The target was a muconolactone isomerase domain-containing protein from unclassified Chloroflexota.

Target sequence: MQFLVLTKAGTTNLPPQVMLQLVRQTFEMVLEKREPRIKQAFSFAGERAGAFIIEAGSAEELSDIVSNLPFSGVVDVSIHALTTTEQALKTIKNAEQRVAQMAPAMGR

Starting antibody Fv, with heavy (HC) and light (LC) chains each numbered sequentially: VH: QVQLQQSDAELVKPGASVKISCKASGYSFNFKEIHWAKQKPEQGLEWIGYINTNFNFTKYNEKFKGKATLTADKSSSTAYMQLNSLTSEDSAVYFCKRWPFGHWGQGTTLTVSS VL: DIQMTQSPASLSVSVGETVTITCRASENLYELVAWYQQKQGKSPQLLVYANSYLADGVPSRFSGSGSGTQYSLKINSLQSEDFGSYYCQHHFKARLTFGGGTRLEIK

The two are predicted to dock like this:
């Protein structure tokens, strides 16, 4: 299962040089592939934010991966479970069918 | 300013349970790891486990599985540790702290006495 | 899990001496190591973070150093207020571990 993990600069009282060290260590961990379950990583151009595509089999596994990032305690994190566009289309088609079956009750 | 405020000292009987609180202020509680540690008199620090407040994910030192249960309430920015089936071996000071370093609660003294 | 082995376990020294406490890890910590001082009856207080950075208000007689799997806390010209217990802690992974502690006592 794939997850989109968004990170952004949070409110923190760390000295700037320590924040930079934690960010550098996080980037090095990703580039050195020390956590292969992180499949892609991006920095937002012009923003103090980033994104990770992470493959994990459970919320527990995902939390372990994210918590092992050197900057995990000093950035704000949001997490989004992903489906494919094919699965999303199937879900929408099923919903369309259910609404069409209700149309007489809704006054078509 | 970040602050961790723990609940007051507890005096309890063997076999009882206790729930120690750790209230966080001065930062976002989302995706903050709260760690717990035990310290018996004149002894070192022993890691119990942590809770990640974004997911309610917990990890425990194997030694404390079944003894400790970690929870959190995002609406009150409070983490909790419940200790079950208390014995005199559980008498200690218990601390909460934030990842990665620095901020510690003041400690909660637990005395288990008949 | 990362194991942290701290030495010595205790040390009896006089005011004015120089003390070195070591912490050895079971794997590379990438210099993400903190050191704490704990007075009896108090919570631990941060001295050093990220191997070599002093926390606010910590005297310059304290210093941290090391790399890889071996790290040290050094106290130059020991003062009477420096007696107490000292702990190392890695902040590399969320599975937090501490060194076993060093009790620093007056000779």
């Amino acid at each position: 299962m794939q997850f989109l993990v968004l990170t952004k600069a949070g409110t923190t009282n760390l000295p700037p040089q320590v924040m930079l060290q934690l960010v550098r260590q996080t980037f090095e961990m990703v580039l050195e592939k020390r956590e292969p379950r992180i499949k892609q990583a991006f920095s937002f151009a012009g923003e103090r934010a980033g994104a990770f595509i992470i493959e994990a089999g459970s919320a527990e596994e995902l939390s372990d991966i994210v918590s092992n990032l050197p900057f995990s305690g000093v950035v704000d994190v949001s997490i989004h479970a992903l489906t494919t566009t094919e699965q999303a289309l199937k879900t929408i088609k099923n919903a369309e069918q259910r609404v069409a079956q209700m149309a007489p009750a809704m006054g078509r | 300013q970040v602050q961790l405020q723990q609940s007051d000292a507890e005096l309890v009987k063997p076999g009882a349970s206790v729930k120690i609180s750790c209230k966080a202020s001065g930062y976002s509680f989302n995706f903050k790891e709260i760690h717990w540690a035990k310290q018996k008199p004149e002894q070192g620090l022993e890691w119990i486990g942590y809770i990640n407040t974004n997911f309610n994910f917990t990890k425990y030192n194997e030694k404390f599985k079944g003894k400790a249960t970690l929870t959190a309430d995002k609406s009150s920015s409070t983490a909790y540790m419940q200790l079950n089936s208390l014995t005199s071996e559980d008498s200690a000071v218990y601390f909460c702290k934030r990842w990665p370093f620095g901020h510690w609660g003041q400690g909660t003294t637990l005395t288990v006495s008949s | 899990d990362i194991q942290m082995t701290q030495s010595p376990a205790s040390l009896s020294v006089s005011v004015g001496e120089t003390v070195t406490i070591t912490c050895r890890a079971s794997e590379n910590l990438y210099e993400l190591v903190a050191w704490y001082q704990q007075k009896q009856g108090k919570s631990p207080q941060l001295l050093v973070y990220a191997n070599s950075y002093l926390a606010d208000g910590v005297p310059s007689r304290f210093s941290g150093s090391g790399s890889g799997t071996q790290y040290s806390l050094k106290i130059n010209s020991l003062q009477s207020e420096d007696f107490g217990s000292y702990y190392c802690q890695h902040h590399f992974k969320a599975r937090l571990t501490f060194g076993g502690g060093t009790r620093l006592e007056i000779k």

All structures and binding effects here are model predictions, and experiments might show otherwise.

Relative to the starting design, the first candidate, LC Tyr53Lys with LC Phe92Trp, weakened the predicted association with the target. Trp92 packed on target Gln25 and Pro70, where the phenylalanine had only grazed Arg34, but Lys53 gave up most of the tyrosine's contact with target Gln17. The effects of the two mutations could not be separated.

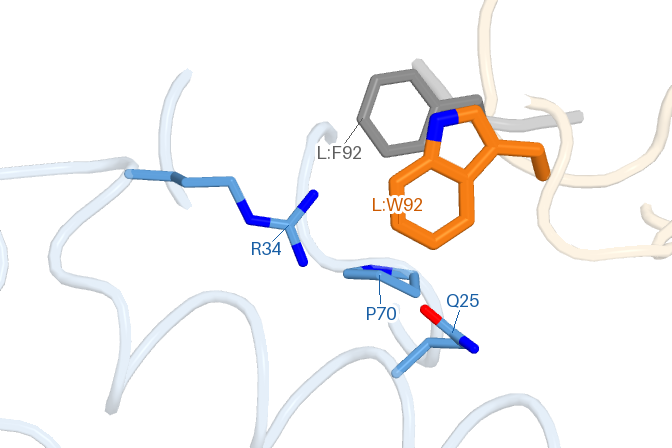
LC Phe92Trp near target Gln25, Arg34 and Pro70, with the old side chain gray, the new one orange and target residues blue. Each close-up shows one of several predicted models, with close polar atoms joined by dashes; the text follows the consensus of the predictions, so the two can differ.

For HC Phe31His, the predicted outcome was essentially unchanged affinity. Phe31 had no stable contact, and the histidine only brushed target Gly73, Val75 and Asp76. LC Leu32 gained packing on target Gln25, but the starting design remained the running best.

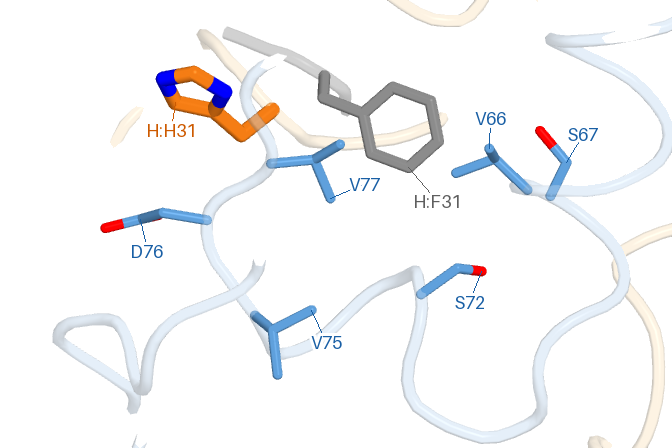
HC Phe31His near target Ser72, Val75 and Asp76.

Within the binder, HC Phe31Glu with HC Phe57Tyr decreased the expected affinity. Phe57 had rested on target Ser63. The candidate could not be placed reliably on the target, so no contacts explained the loss.

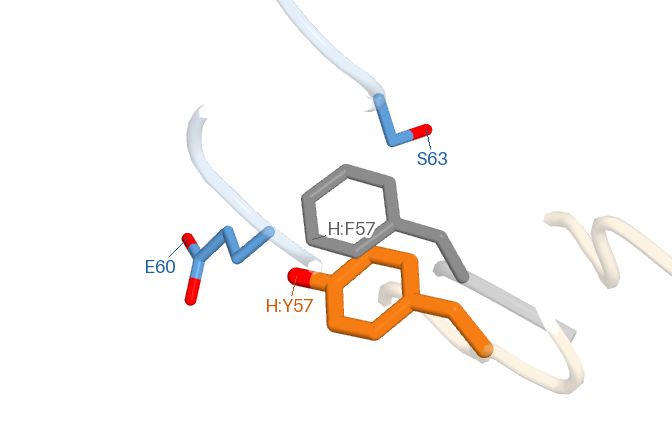
HC Phe57Tyr near target Glu60 and Ser63.

Relative to the running best, LC Tyr30Val with LC Glu31Tyr greatly weakened the modelled association. Tyr30 had packed on target Gln25 and hydrogen-bonded to Arg34, while Glu31 had no lasting contact. Valine's short, nonpolar side chain may have been a poor substitute, though the binding mode was too uncertain to tell.

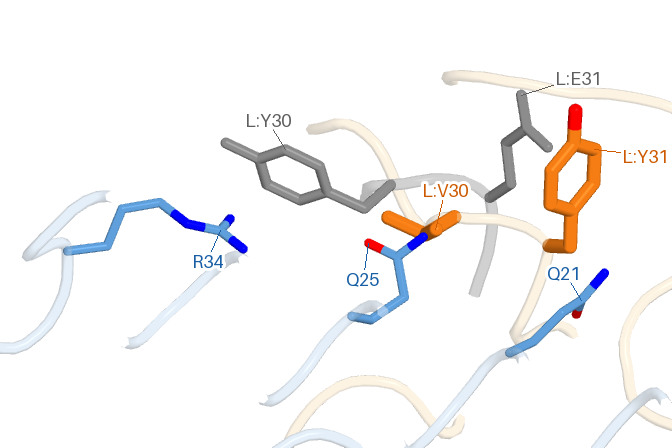
LC Tyr30Val and Glu31Tyr near target Gln21, Gln25 and Arg34.

For LC Glu31Tyr alone, the prediction was a loss of affinity. The new ring packed on target Gln21, the LC Tyr30 backbone hydrogen-bonded to that same residue, and LC Ala50 met target Val18. These gains did not explain the result, but the milder loss suggested that Tyr30Val had added to the previous one.

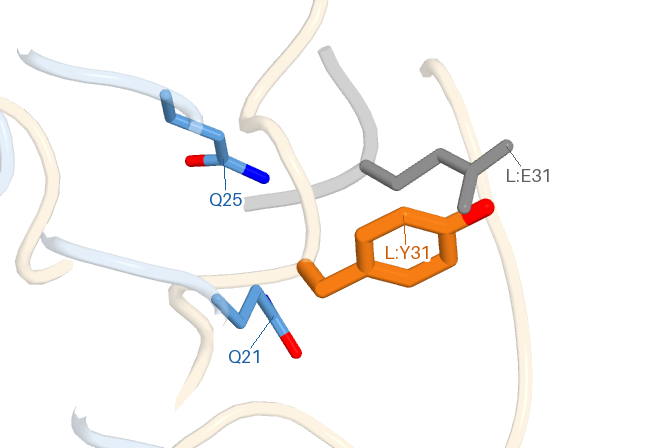
LC Glu31Tyr near target Gln21 and Gln25.

The LC Tyr53Gly mutation left the computed affinity about the same. Packing on target Gln17 disappeared, and the binder shifted. HC Phe31 reached target Ile79, and HC Tyr50 and Asn52 hydrogen-bonded to target Asp64 and Ser63, respectively. These gains may have offset lost contacts, including HC Phe101 with target Leu14 and LC Tyr30 with target Arg34. The mutation was not kept.

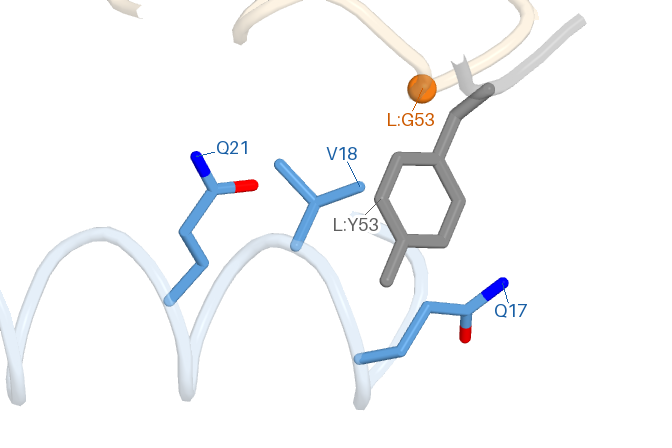
LC Tyr53Gly near target Gln17, Val18 and Gln21.

Relative to the running best, HC Glu33Phe, Asn54Gln, Phe55Leu and Phe57Tyr together greatly strengthened the predicted association. Phe33 lay against target Ser67, Ser72 and Gly73, small residues that leave room for a ring, where glutamate had hardly made contact. Gln54, longer than asparagine, hydrogen-bonded to the target backbone at Val75 and Val77. Leu55 retained target Ser63 and Ile79 and added Val66.

Tyr57 extended its packing from target Ser63 to Glu60, Asp64 and Ser67 and hydrogen-bonded to Asp64, while HC Asn52 gained a hydrogen bond to target Ser67. No single mutation could be credited, and all four were carried forward.

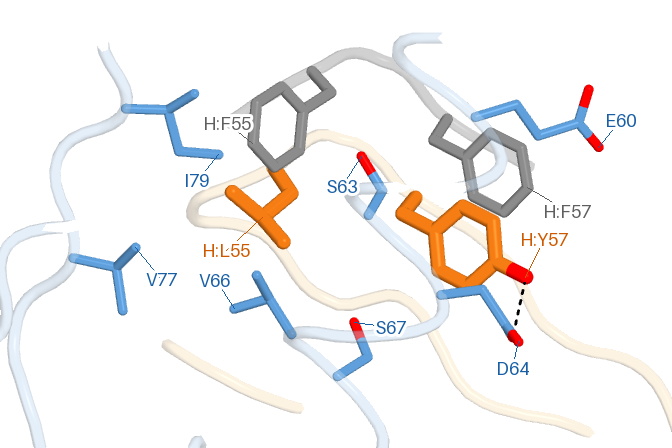
HC Phe57Tyr and Phe55Leu near target Glu60, Ser63, Asp64, Val66 and Ile79.

For HC Leu55Asn and Arg98Thr with LC Tyr30Ser and Tyr53Arg, the predicted outcome was a large loss of affinity. Ser30 engaged target Gln25 and Arg34, and Arg53 still packed on target Gln17. However, Asn55 lost all the leucine's packing, Thr98 lost faint contacts with target Asn13 and Leu14, and the salt bridge from HC Lys32 to target Asp76 broke. Putting a polar residue at the largely hydrophobic HC 55 site was one plausible cause.

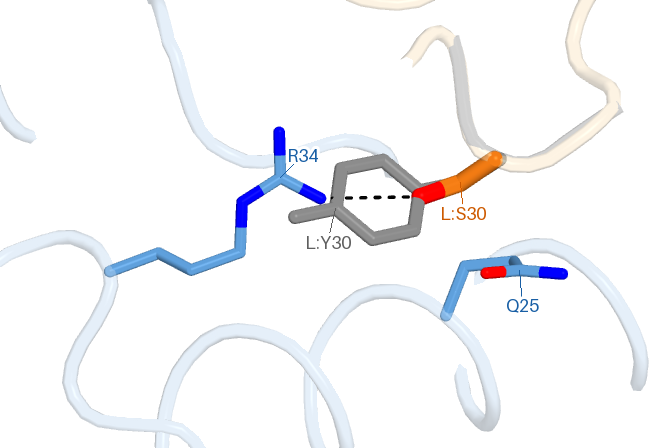
LC Tyr30Ser near target Gln25 and Arg34, with the old binder laid onto the new pose.

Within the binder, HC Phe29Glu with LC Leu32Phe increased the expected affinity. Phe29 had made no persistent contact, whereas Glu29 packed on the target loop at Thr11 and Thr12 and hydrogen-bonded to the Thr11 backbone. The larger LC Phe32 added target Gln25 to the leucine's contacts with Gln21 and Leu22. HC Tyr27 gained target Asn13, although LC Phe92 left target Pro70. Either mutation may have helped, and both joined the running best.

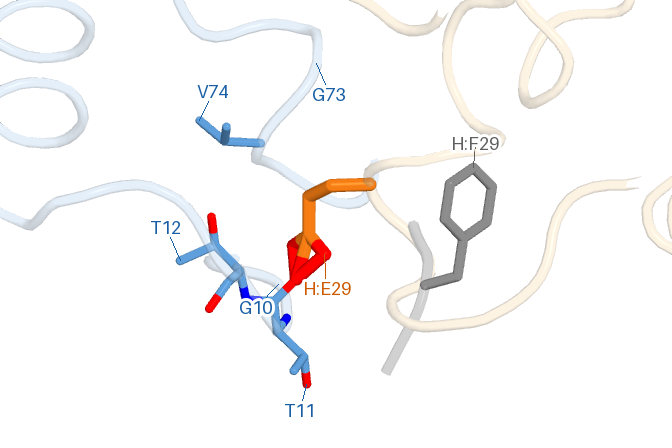
HC Phe29Glu near target Thr11 and Thr12, with the old binder laid onto the new pose.

Relative to the running best, HC Pro100Tyr strengthened the modelled association. Proline had packed only on target Leu14. Tyrosine also covered target Leu22, which HC Trp99 relinquished, along with Gly73 and Val74, and it hydrogen-bonded to the backbone of Pro70 and Gly73. A ring with a polar tip probably suited this mix of hydrophobic side chains and exposed backbone. The mutation was kept.

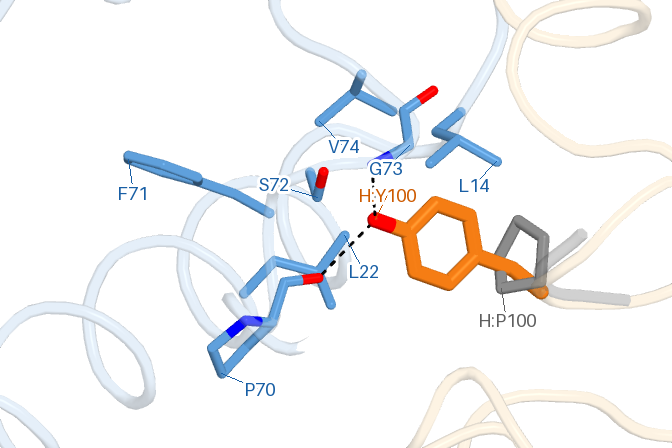
HC Pro100Tyr among target Leu14, Leu22, Pro70, Gly73 and Val74.

For HC Lys32Leu, the prediction was a steep drop in affinity. Lysine had lain along target Gly73, Val74 and Val75 and formed a salt bridge with Asp76. Leucine held none of these, and HC Tyr27 and Glu29 lost contacts with the target's Thr12 and Asn13 loop. Both the reach and the charge of lysine appeared to matter.

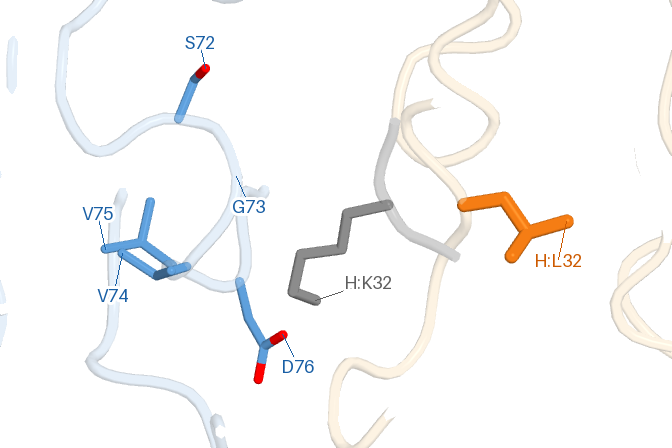
HC Lys32Leu near target Gly73, Val74, Val75 and Asp76.

The HC Leu55Lys mutation sharply decreased the computed affinity. Lysine kept target Ile79 and reached Val77 but lost Ser63 and Val66, and neighbouring HC Gln54 lost its hydrogen bonds to the target backbone. A charged group probably fitted this hydrophobic patch poorly.

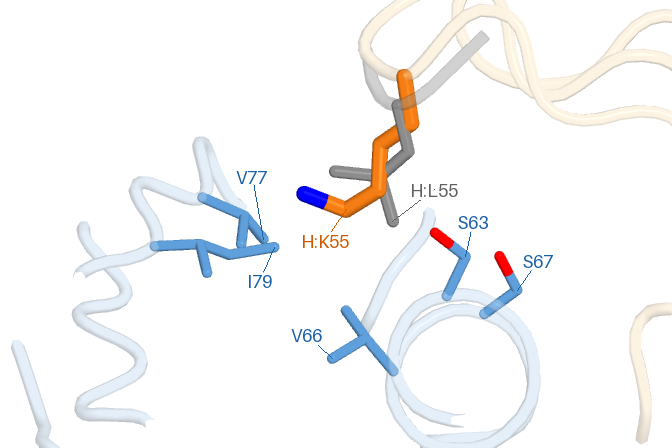
HC Leu55Lys near target Ser63, Val66, Val77 and Ile79.

Relative to the running best, HC Glu29Val, Lys32Ser and Asn52Asp with LC Ala50Leu greatly weakened the predicted association. Val29 and Ser32 lost their predecessors' contacts, including hydrogen bonds to target Thr12 and Asn13 and the salt bridge to Asp76. Asp52 no longer hydrogen-bonded to target Ser67. Leu50 gained packing on target Leu22, but the binder shifted and HC Tyr27 left its target loop. The loss was consistent with a need for Lys32, without isolating it.

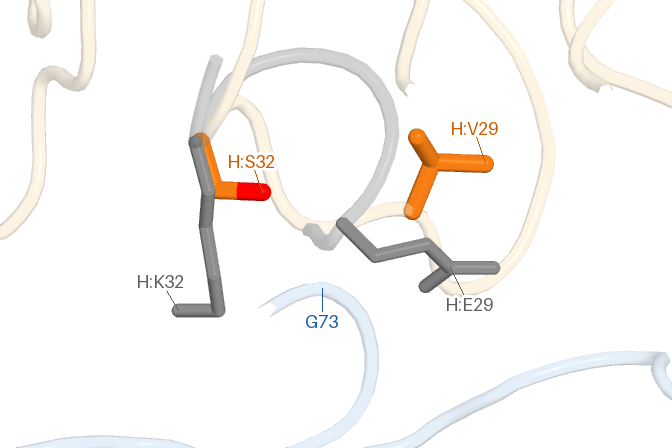
HC Glu29Val and Lys32Ser with target Gly73, the old binder laid onto the new pose.

For HC Tyr27Asp, the predicted outcome was little change in affinity. Tyrosine had packed on target Thr11, Thr12 and Asn13, while aspartate only skimmed Thr11 and Asn13. That packing apparently contributed little, and the running best stayed as it was.

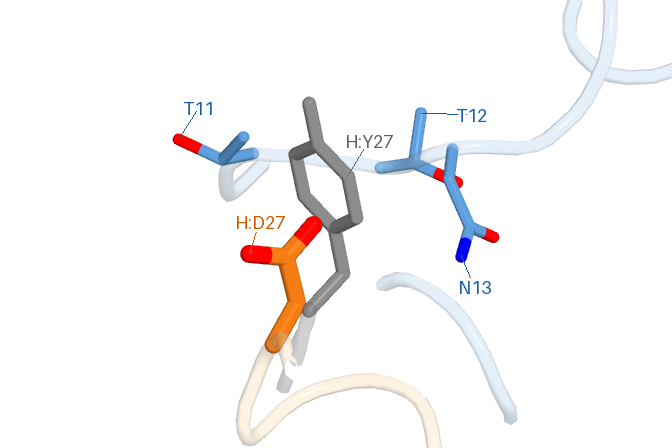
HC Tyr27Asp near target Thr11, Thr12 and Asn13.

Within the binder, HC Glu29Asn, Phe33Asp, Leu55Glu and Tyr100Leu greatly decreased the expected affinity. Asn29 lost the hydrogen bonds to target Thr12 and Asn13, and Glu55 retained only target Ile79. Asp33 and Leu100 merely grazed target Gly73, where both rings had packed, and the binder shifted. With so many contacts removed, no one mutation could be blamed.

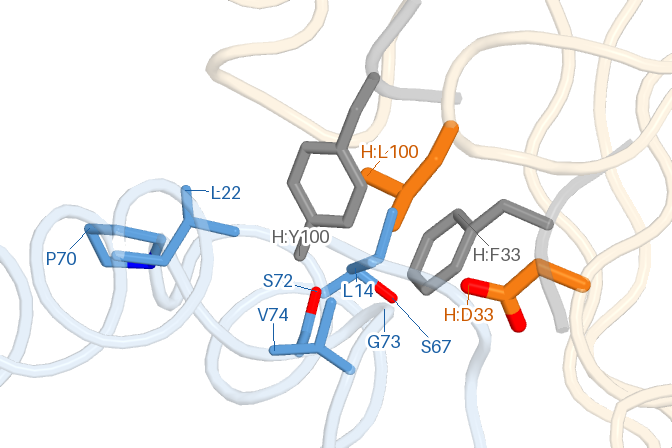
HC Tyr100Leu and Phe33Asp near target Leu14, Leu22, Ser67, Gly73 and Val74.

The best design overall carried HC Phe29Glu, Glu33Phe, Asn54Gln, Phe55Leu, Phe57Tyr and Pro100Tyr, plus LC Leu32Phe. Its interface was modelled with confidence, and its predicted binding was far stronger than at the start.

Final sequence: VH: QVQLQQSDAELVKPGASVKISCKASGYSENFKFIHWAKQKPEQGLEWIGYINTQLNYTKYNEKFKGKATLTADKSSSTAYMQLNSLTSEDSAVYFCKRWYFGHWGQGTTLTVSS VL: DIQMTQSPASLSVSVGETVTITCRASENLYEFVAWYQQKQGKSPQLLVYANSYLADGVPSRFSGSGSGTQYSLKINSLQSEDFGSYYCQHHFKARLTFGGGTRLEIK

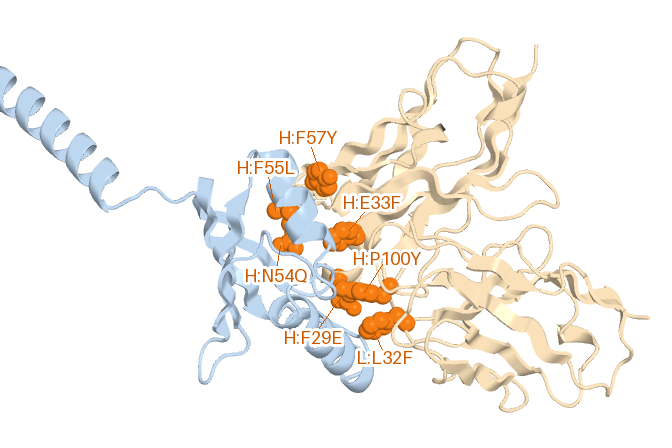
The final complex, with the target pale blue, the binder pale orange and side chains that differ from the start as orange spheres.

The predictions most clearly favored three side chains: tyrosine at HC 100 between target Leu14, Leu22 and the Pro70 to Val74 loop; a long, positive lysine at HC 32 reaching target Asp76; and hydrophobic leucine at HC 55 against target Val66 and Ile79.

With support only from combined mutations, they also favored aromatic rings at HC 33 over target Ser72 and Gly73 and at LC 32 on the target's Gln21 to Gln25 helix. The same applied to hydrogen-bonding residues: HC Glu29 at target Thr12 and Asn13, HC Gln54 at the target's Val75 to Val77 strand, and HC Tyr57 at target Asp64. HC Trp99, Phe101 and Lys59 contacted the target in both the starting and final designs but were never varied.

HC Tyr27Asp, HC Phe31His and LC Tyr53Gly were each tolerated. The predictions disfavored shorter, uncharged residues at HC 32, polar or charged ones at HC 55, and tyrosine at LC 31, despite its added contacts.